Biochemist: The target is a pectinesterase inhibitor domain-containing protein from Actinidia: MTIRATSEHTKLAISMASKITTNSETASQLASIVGDCKDSYIDALDNLKEMMNALPSRDVGIMNSMLSAAIMDFSDCDDEFSGLNSPLLEFDAKLTKMTSNGLALIKLWSFIVVEVHIGC

The starting nanobody, numbered sequentially, is: QVQLVESGGGLVQAEGSLRLSCLVSGDTSSVVALGWYRQAPGKQREFVARIDDDDGTKYADSVRGRFTISKDNSKKTLYLQMGSLQPEDTAVYYCRLLGIGDYWGQGTQVTVSS

Computed backbone of the complex, before any changes:
């Protein structure tokens, strides 16, 4: 559920990146960096899809790896701006927060399952 | 809670070297990446280097070949080895932990004199 919302918000970030790169008034340096961010967002969607594909088997290792890769995809976009004003800053912050919340829930779920089996 | 404390900053001559350290304390069980960022006076903070949990590294173009990021998990310490320092490297350097939270240190000043 949360990961679906993250995927939908990532699609909004892709749409904004596309709008920026196709605007004829966008400086070529900015358009290049935003284009790289768009590629990172597409990769993040793939990682989020693979995370959701791991849900039925409850493969916590794959789920953690895919969410971590998505977090790094969002951070890669921010880091490309390195000293520049990012028009995608708020998208990246929200997407990182949403994805890290998913990582926390998977960790909490794993801890609760272990405690119930051992503590009983 | 995670706490980050940078050290190793100081004054150094151009072409000199310096090693920064960042001591990580608290719950590190969910670290995605550790990184260094810097902010020069009057400028926005910029990315310097990052190391992920699989030891994959990434560097800003301006420091590639001169700086090396590394970590020692047994000491919970992140390092930045800075070589061939130039006056434009003068900045406050920040350690960052990205994971189930986004944590920043308070920074350490690096000043490179010509």
């Amino acid at each position: 559920m949360t990961i679906r919302a993250t995927s939908e918000h990532t699609k909004l970030a892709i749409s904004m990146a596309s709008k920026i790169t196709t605007n004829s008034e966008t400086a070529s340096q900015l358009a290049s960096i935003v284009g790289d961010c768009k590629d990172s967002y597409i990769d993040a969607l793939d990682n989020l899809k693979e995370m959701m594909n791991a849900l039925p088997s409850r493969d916590v290792g794959i789920m953690n790896s895919m969410l971590s890769a998505a977090i790094m995809d969002f951070s890669d976009c921010d880091d490309e701006f390195s000293g520049l004003n990012s028009p995608l800053l708020e998208f990246d912050a929200k997407l990182t927060k949403m994805t890290s919340n998913g990582l926390a829930l998977i960790k909490l779920w794993s801890f609760i399952v272990v405690e119930v089996h051992i503590g009983c | 809670q995670v706490q980050l404390v940078e050290s190793g900053g100081g004054l150094v001559q151009a072409e000199g070297s310096l090693r920064l350290s960042c001591l990580v304390s608290g719950d590190t069980s969910s670290v995605v990446a550790l990184g260094w960022y810097r902010q020069a006076p009057g400028k926005q903070r910029e990315f310097v280097a990052r190391i992920d949990d699989d030891d994959g590294t990434k560097y800003a173009d301006s420091v590639r070949g001169r700086f090396t990021i590394s970590k020692d998990n047994s000491k919970k310490t992140l390092y930045l080895q800075m070589g061939s320092l130039q006056p434009e490297d003068t900045a406050v350097y920040y350690c960052r932990l990205l994971g189930i939270g986004d944590y920043w240190g308070q920074g350490t000043q690096v000043t490179v004199s010509s």

Structural biologist: All structures and binding outcomes here are computed from modelled interfaces, not measured.

Biochemist: The binder's S30 grazes the target's K107, and its A33 has no steady contact. Do S to W at position 30 and A to F at position 33, both in CDR1, damage the interface?

Structural biologist: No, predicted binding benefits, and both carry forward. W30 lies against the target's V60, N64, L103, I106 and K107, and F33 against M72 and S75. The rings probably bury exposed helical surface, though their contributions aren't separated here.

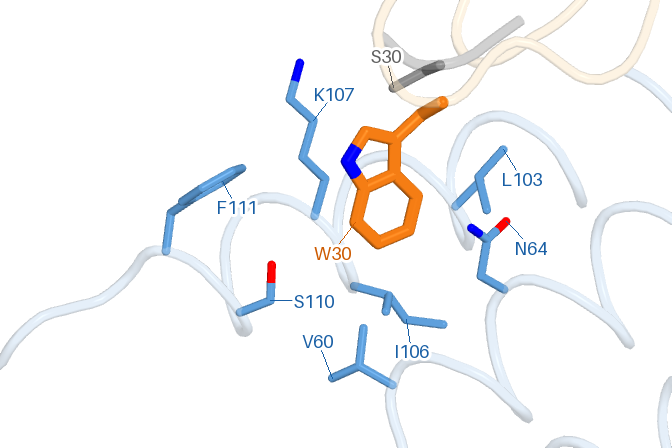
S to W at position 30 near target V60, L103 and K107, with the old side chain gray, the new orange and target residues blue. Dashes in these pictures mark polar contacts in a single prediction; the description keeps to bonds found in a majority of the models.

Biochemist: The binder's D27 forms a salt bridge with target K107, and its R50, in CDR2, with D76 and D79. Would D to Y at position 27 plus R to I at position 50 make it stickier?

Structural biologist: No, it is predicted to be far less sticky, with no reliable pose. Removing charges that complement the target is the likely cause.

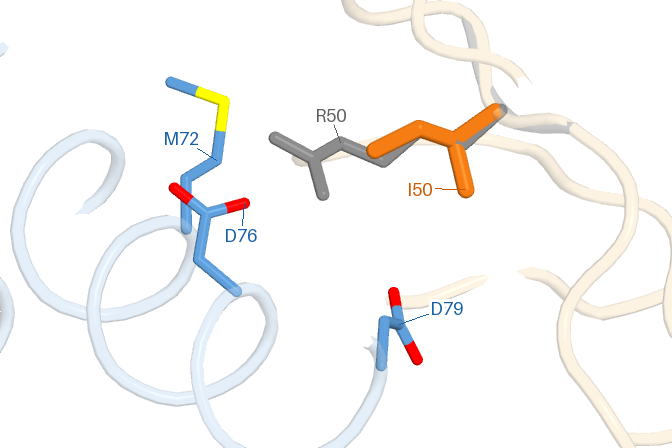
R to I at position 50, overlaid on the earlier pose, near target M72, D76 and D79.

Biochemist: In CDR3, I100 touches the target's L103, A104 and K107. Is I to T at position 100 an improvement?

Structural biologist: Yes, a predicted improvement, and it stays. T100 still meets L103 and A104, and its backbone and G101's now hydrogen-bond to the target's S100. A smaller branched residue may let the loop settle closer.

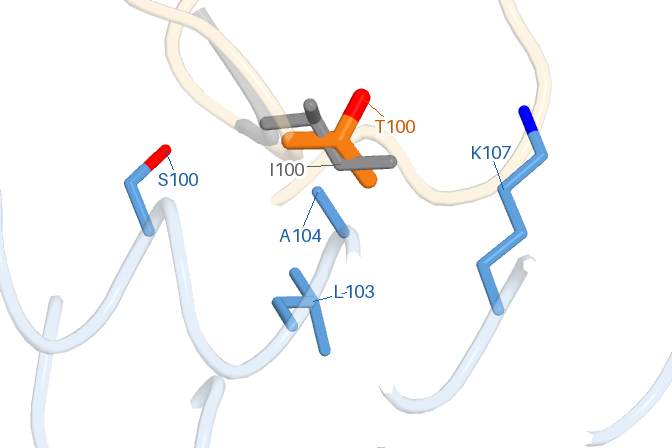
I to T at position 100 near target S100, L103, A104 and K107.

Biochemist: Besides its salt bridges, R50 rests on target M72, while the binder's L98 touches I71 and T96. Do R to K at position 50 and L to V at position 98 hurt?

Structural biologist: No, modelled binding benefits, making this the running best. K50 retains those contacts and adds a hydrogen bond to target S75. V98 only brushes the target, and the two recent backbone bonds disappear. Lysine may fit the acidic patch better, but neither mutation is isolated.

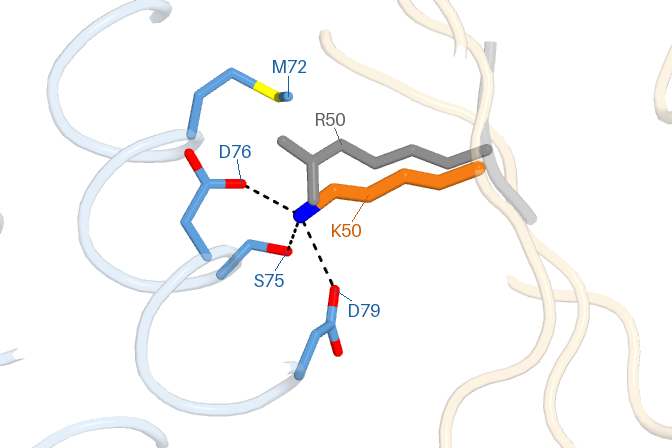
R to K at position 50 near target M72, S75, D76 and D79.

Biochemist: K50 now holds that patch, and the binder's D52 also touches M72. Is the design stickier with K to S at position 50 and D to N at position 52?

Structural biologist: No, predicted binding falls sharply, and no dependable pose emerges. Serine lacks the charge and reach to pair with the target's aspartates, although N52 could also contribute.

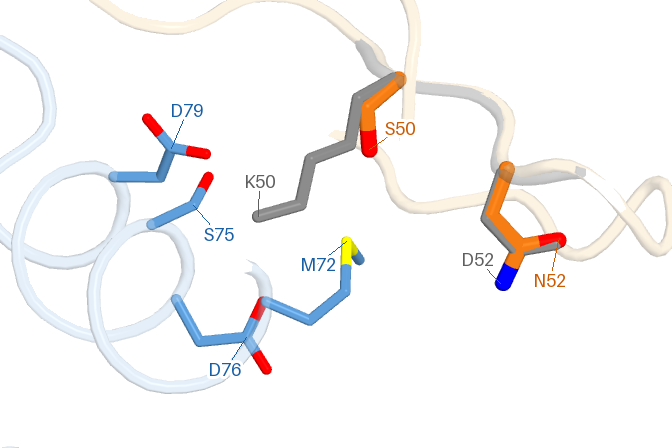
K to S at position 50 and D to N at position 52, overlaid on the earlier pose, near target M72, D76 and D79.

Biochemist: The binder's F33 covers target I71, M72 and S75. Does F to S at position 33 beat the running best?

Structural biologist: No, it's a predicted step backward. S33 just skims M72. This lone mutation suggests that the ring's hydrophobic coverage matters.

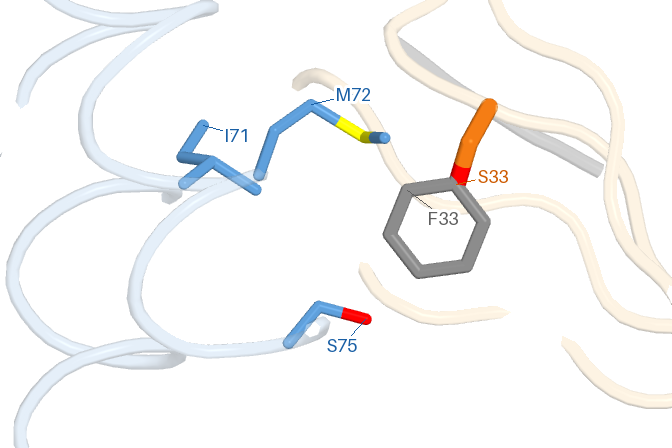
F to S at position 33 near target I71, M72 and S75.

Biochemist: The binder's T100 sits against target L103, A104 and K107. Does T to Q at position 100 damage the interface?

Structural biologist: Yes, predicted binding suffers. Q100 reaches A104 and K107 but loses L103, perhaps because it lacks threonine's branch near the backbone.

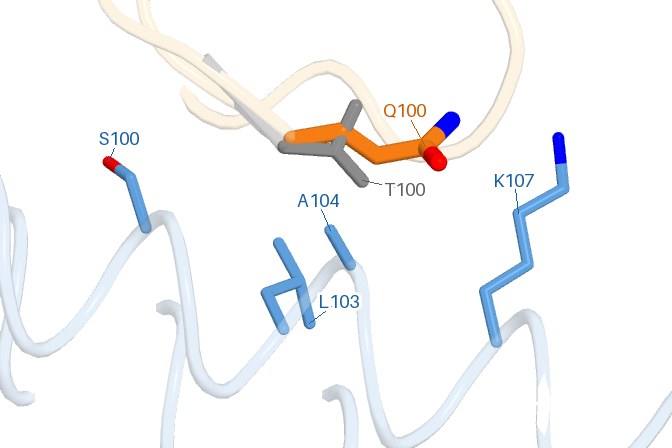
T to Q at position 100 near target L103, A104 and K107.

Biochemist: The binder's V32 nestles against target S68, I71 and M72. Would V to F at position 32 make it stickier?

Structural biologist: No, far less sticky in the prediction, with no convincing pose. The space against this helix probably cannot take a ring.

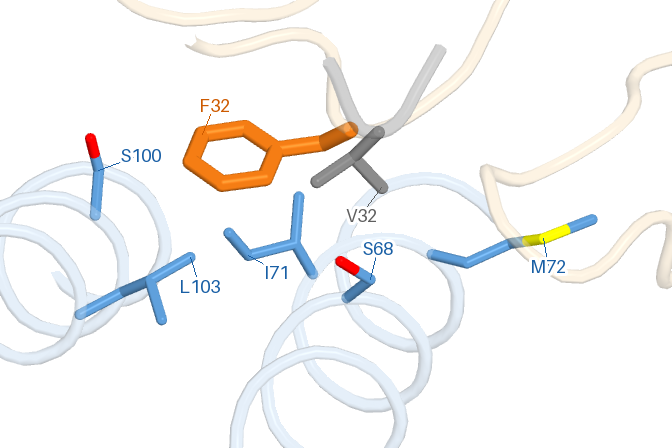
V to F at position 32 near target S68, I71 and M72.

Biochemist: With V32 in that spot and V98 brushing target I71, T96 and S100, are V to N at position 32 and V to I at position 98 an improvement?

Structural biologist: No, a large predicted setback. N32 hydrogen-bonds to S68 and keeps I71 but loses M72, while I98 stays peripheral. An amide may suit this greasy spot poorly, though either mutation could be responsible.

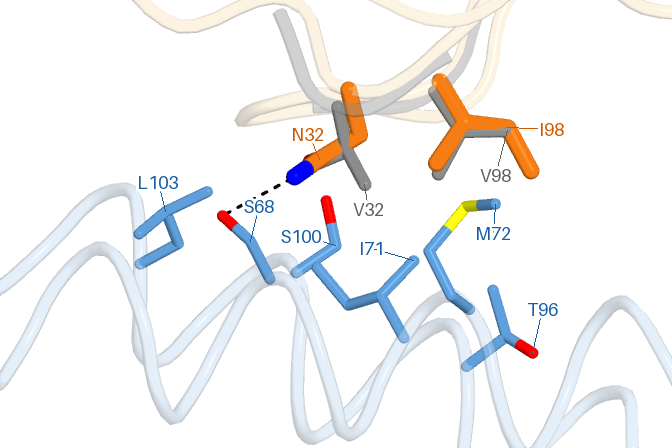
V to N at position 32 and V to I at position 98 near target S68, I71, M72 and T96.

Biochemist: F33 spans I71, M72 and S75, and the backbone of the binder's G99 hydrogen-bonds to target S100. Do F to L at position 33 and G to N at position 99 do harm?

Structural biologist: Yes, computed binding weakens. L33 holds only M72, and N99 loses the backbone bond. Both losses plausibly count, even though V98 moves closer to I71.

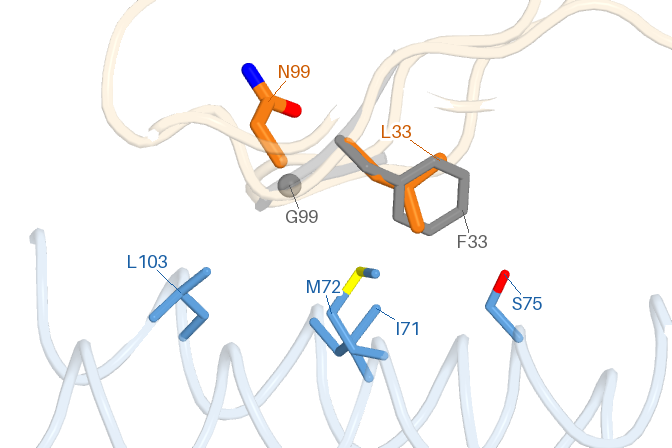
F to L at position 33 and G to N at position 99 near target I71, M72 and S75.

Biochemist: V98 touches the target only lightly. Is V to N at position 98 likely to add stickiness?

Structural biologist: No, predicted binding drops steeply. N98 grazes I71, and although the binder's K58 gains a salt bridge to E80, D27 and S29 release K107 and W30 leaves V60. These distant changes suggest that valine helps position the loops.

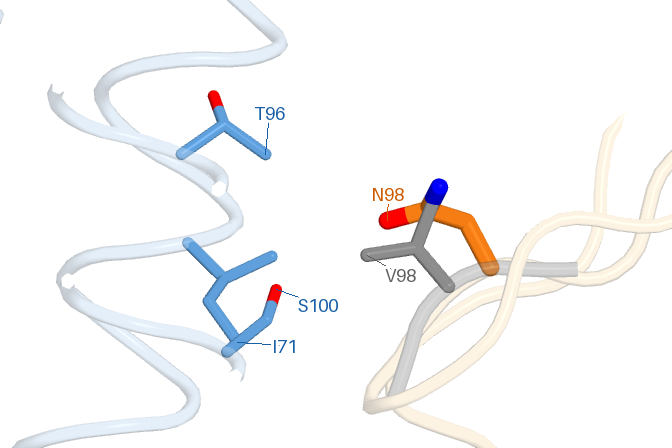
V to N at position 98 near target I71, T96 and S100.

Biochemist: W30 stretches from target V60 to K107, and T100 meets L103, A104 and K107. Does restoring the originals, W to S at position 30 and T to I at position 100, improve things?

Structural biologist: No, the model puts it behind the running best. I100 keeps threonine's partners, but S30 retains only a faint touch on K107. Lost tryptophan packing probably matters, though isoleucine also trailed threonine earlier.

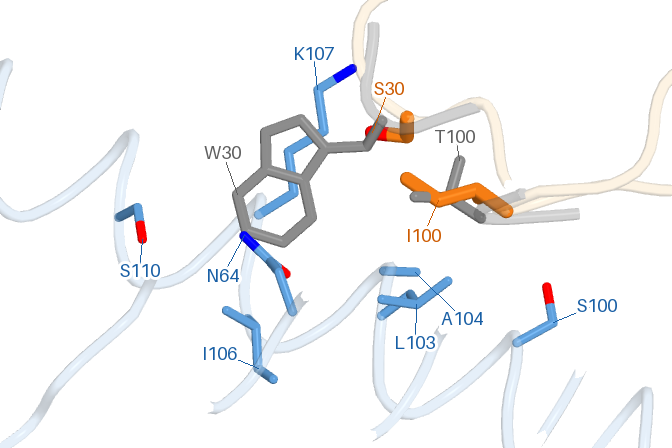
W to S at position 30 and T to I at position 100 near target N64, L103, A104 and K107.

Biochemist: Beside T100 and its partners, the binder's G101 skims target S100. Do T to A at position 100 and G to T at position 101 damage the interface?

Structural biologist: Yes, predicted binding suffers badly. A100 touches only A104, and T101 makes no lasting contact. Alanine seems too small, and replacing glycine may strain the loop.

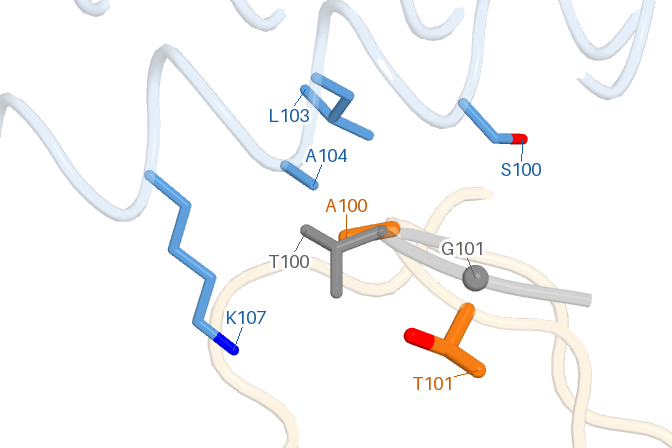
T to A at position 100 and G to T at position 101 near target S100, L103 and A104.

Biochemist: Again F33 covers I71, M72 and S75, and G101 skims S100. Are F to W at position 33 and G to S at position 101 stickier together?

Structural biologist: No, they are expected to be much less sticky. W33 loses I71, S101 has no stable partner, and W30 comes off V60, N64 and L103. The bigger ring may displace CDR1, or the glycine may be needed.

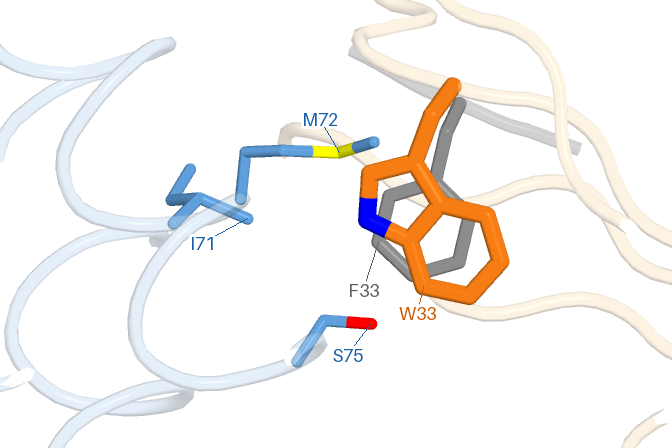
F to W at position 33 near target I71, M72 and S75.

Biochemist: D27 pairs with target K107, which W30 also touches within its broad patch. Are D to S at position 27 and W to I at position 30 an improvement?

Structural biologist: No, a big predicted step backward. S27 loses the salt bridge, I30 reaches only N64 and L103, and S29's hydrogen bond to K107 goes too. Abandoning that lysine while shrinking the packing probably explains it.

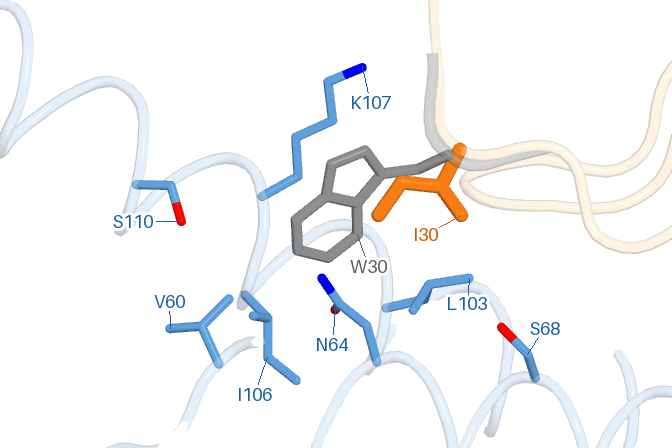
W to I at position 30 near target V60, N64, L103 and K107.

Biochemist: Given W30's patch and G99's backbone bond to target S100, do W to D at position 30 and G to S at position 99 hurt?

Structural biologist: Yes, modelled binding suffers greatly. D30 forms a salt bridge with K107 but gives up the hydrophobic packing, and S99 loses the backbone bond. The new charge pair apparently cannot compensate.

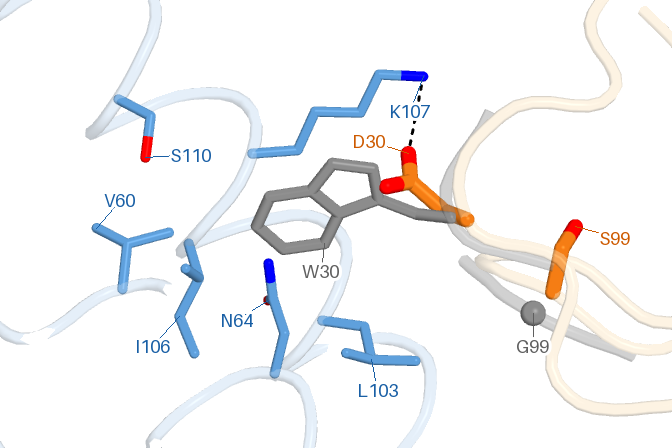
W to D at position 30 and G to S at position 99 near target V60, L103, I106 and K107.

Biochemist: G99 engages target S100 through its backbone. Would G to Y at position 99 make the binder stickier?

Structural biologist: No, it is predicted to be far less sticky. Y99 keeps that bond, so the contacts don't explain the drop. The loop may need glycine's flexibility or small size.

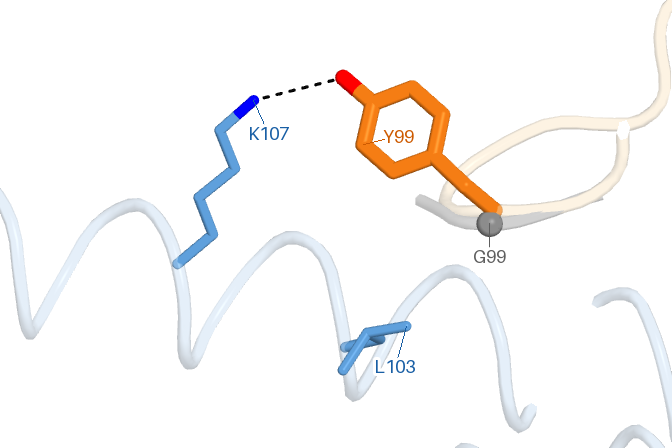
G to Y at position 99 near target L103 and K107.

Biochemist: Which design comes out best overall?

Structural biologist: The one carrying W30, F33, K50, V98 and T100. It has a confidently modelled interface and is predicted to bind far better than the start: QVQLVESGGGLVQAEGSLRLSCLVSGDTSWVVFLGWYRQAPGKQREFVAKIDDDDGTKYADSVRGRFTISKDNSKKTLYLQMGSLQPEDTAVYYCRLVGTGDYWGQGTQVTVSS

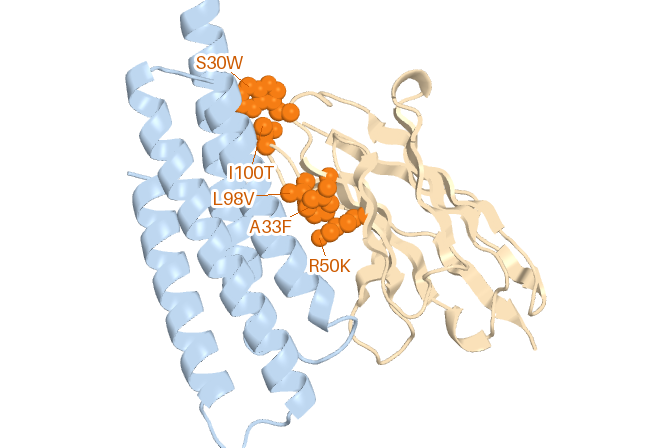
The final complex, target pale blue and binder pale orange, with side chains that differ from the start as orange spheres.

Biochemist: What does this target want from a binder?

Structural biologist: The predictions favor closely fitted packing flanked by complementary charges. On the binder, that means a broad aromatic at 30 for the target's V60, L103 and I106, valine at 32 and phenylalanine at 33 for I71 and M72, and threonine at 100 for L103 and A104. A positive residue at 50 suits the target's D76 and D79, and an acidic one at 27 suits K107, though both were changed only alongside other mutations. The binder's framework residues Y37, Q44, E46 and F47, never varied, contact the stretch from D79 to N85.

The predictions argue against removing those charges, shrinking the rings, placing a ring at 32 or asparagine at 98, and replacing the glycines at 99 and 101, although the evidence for 101 comes only from paired mutations.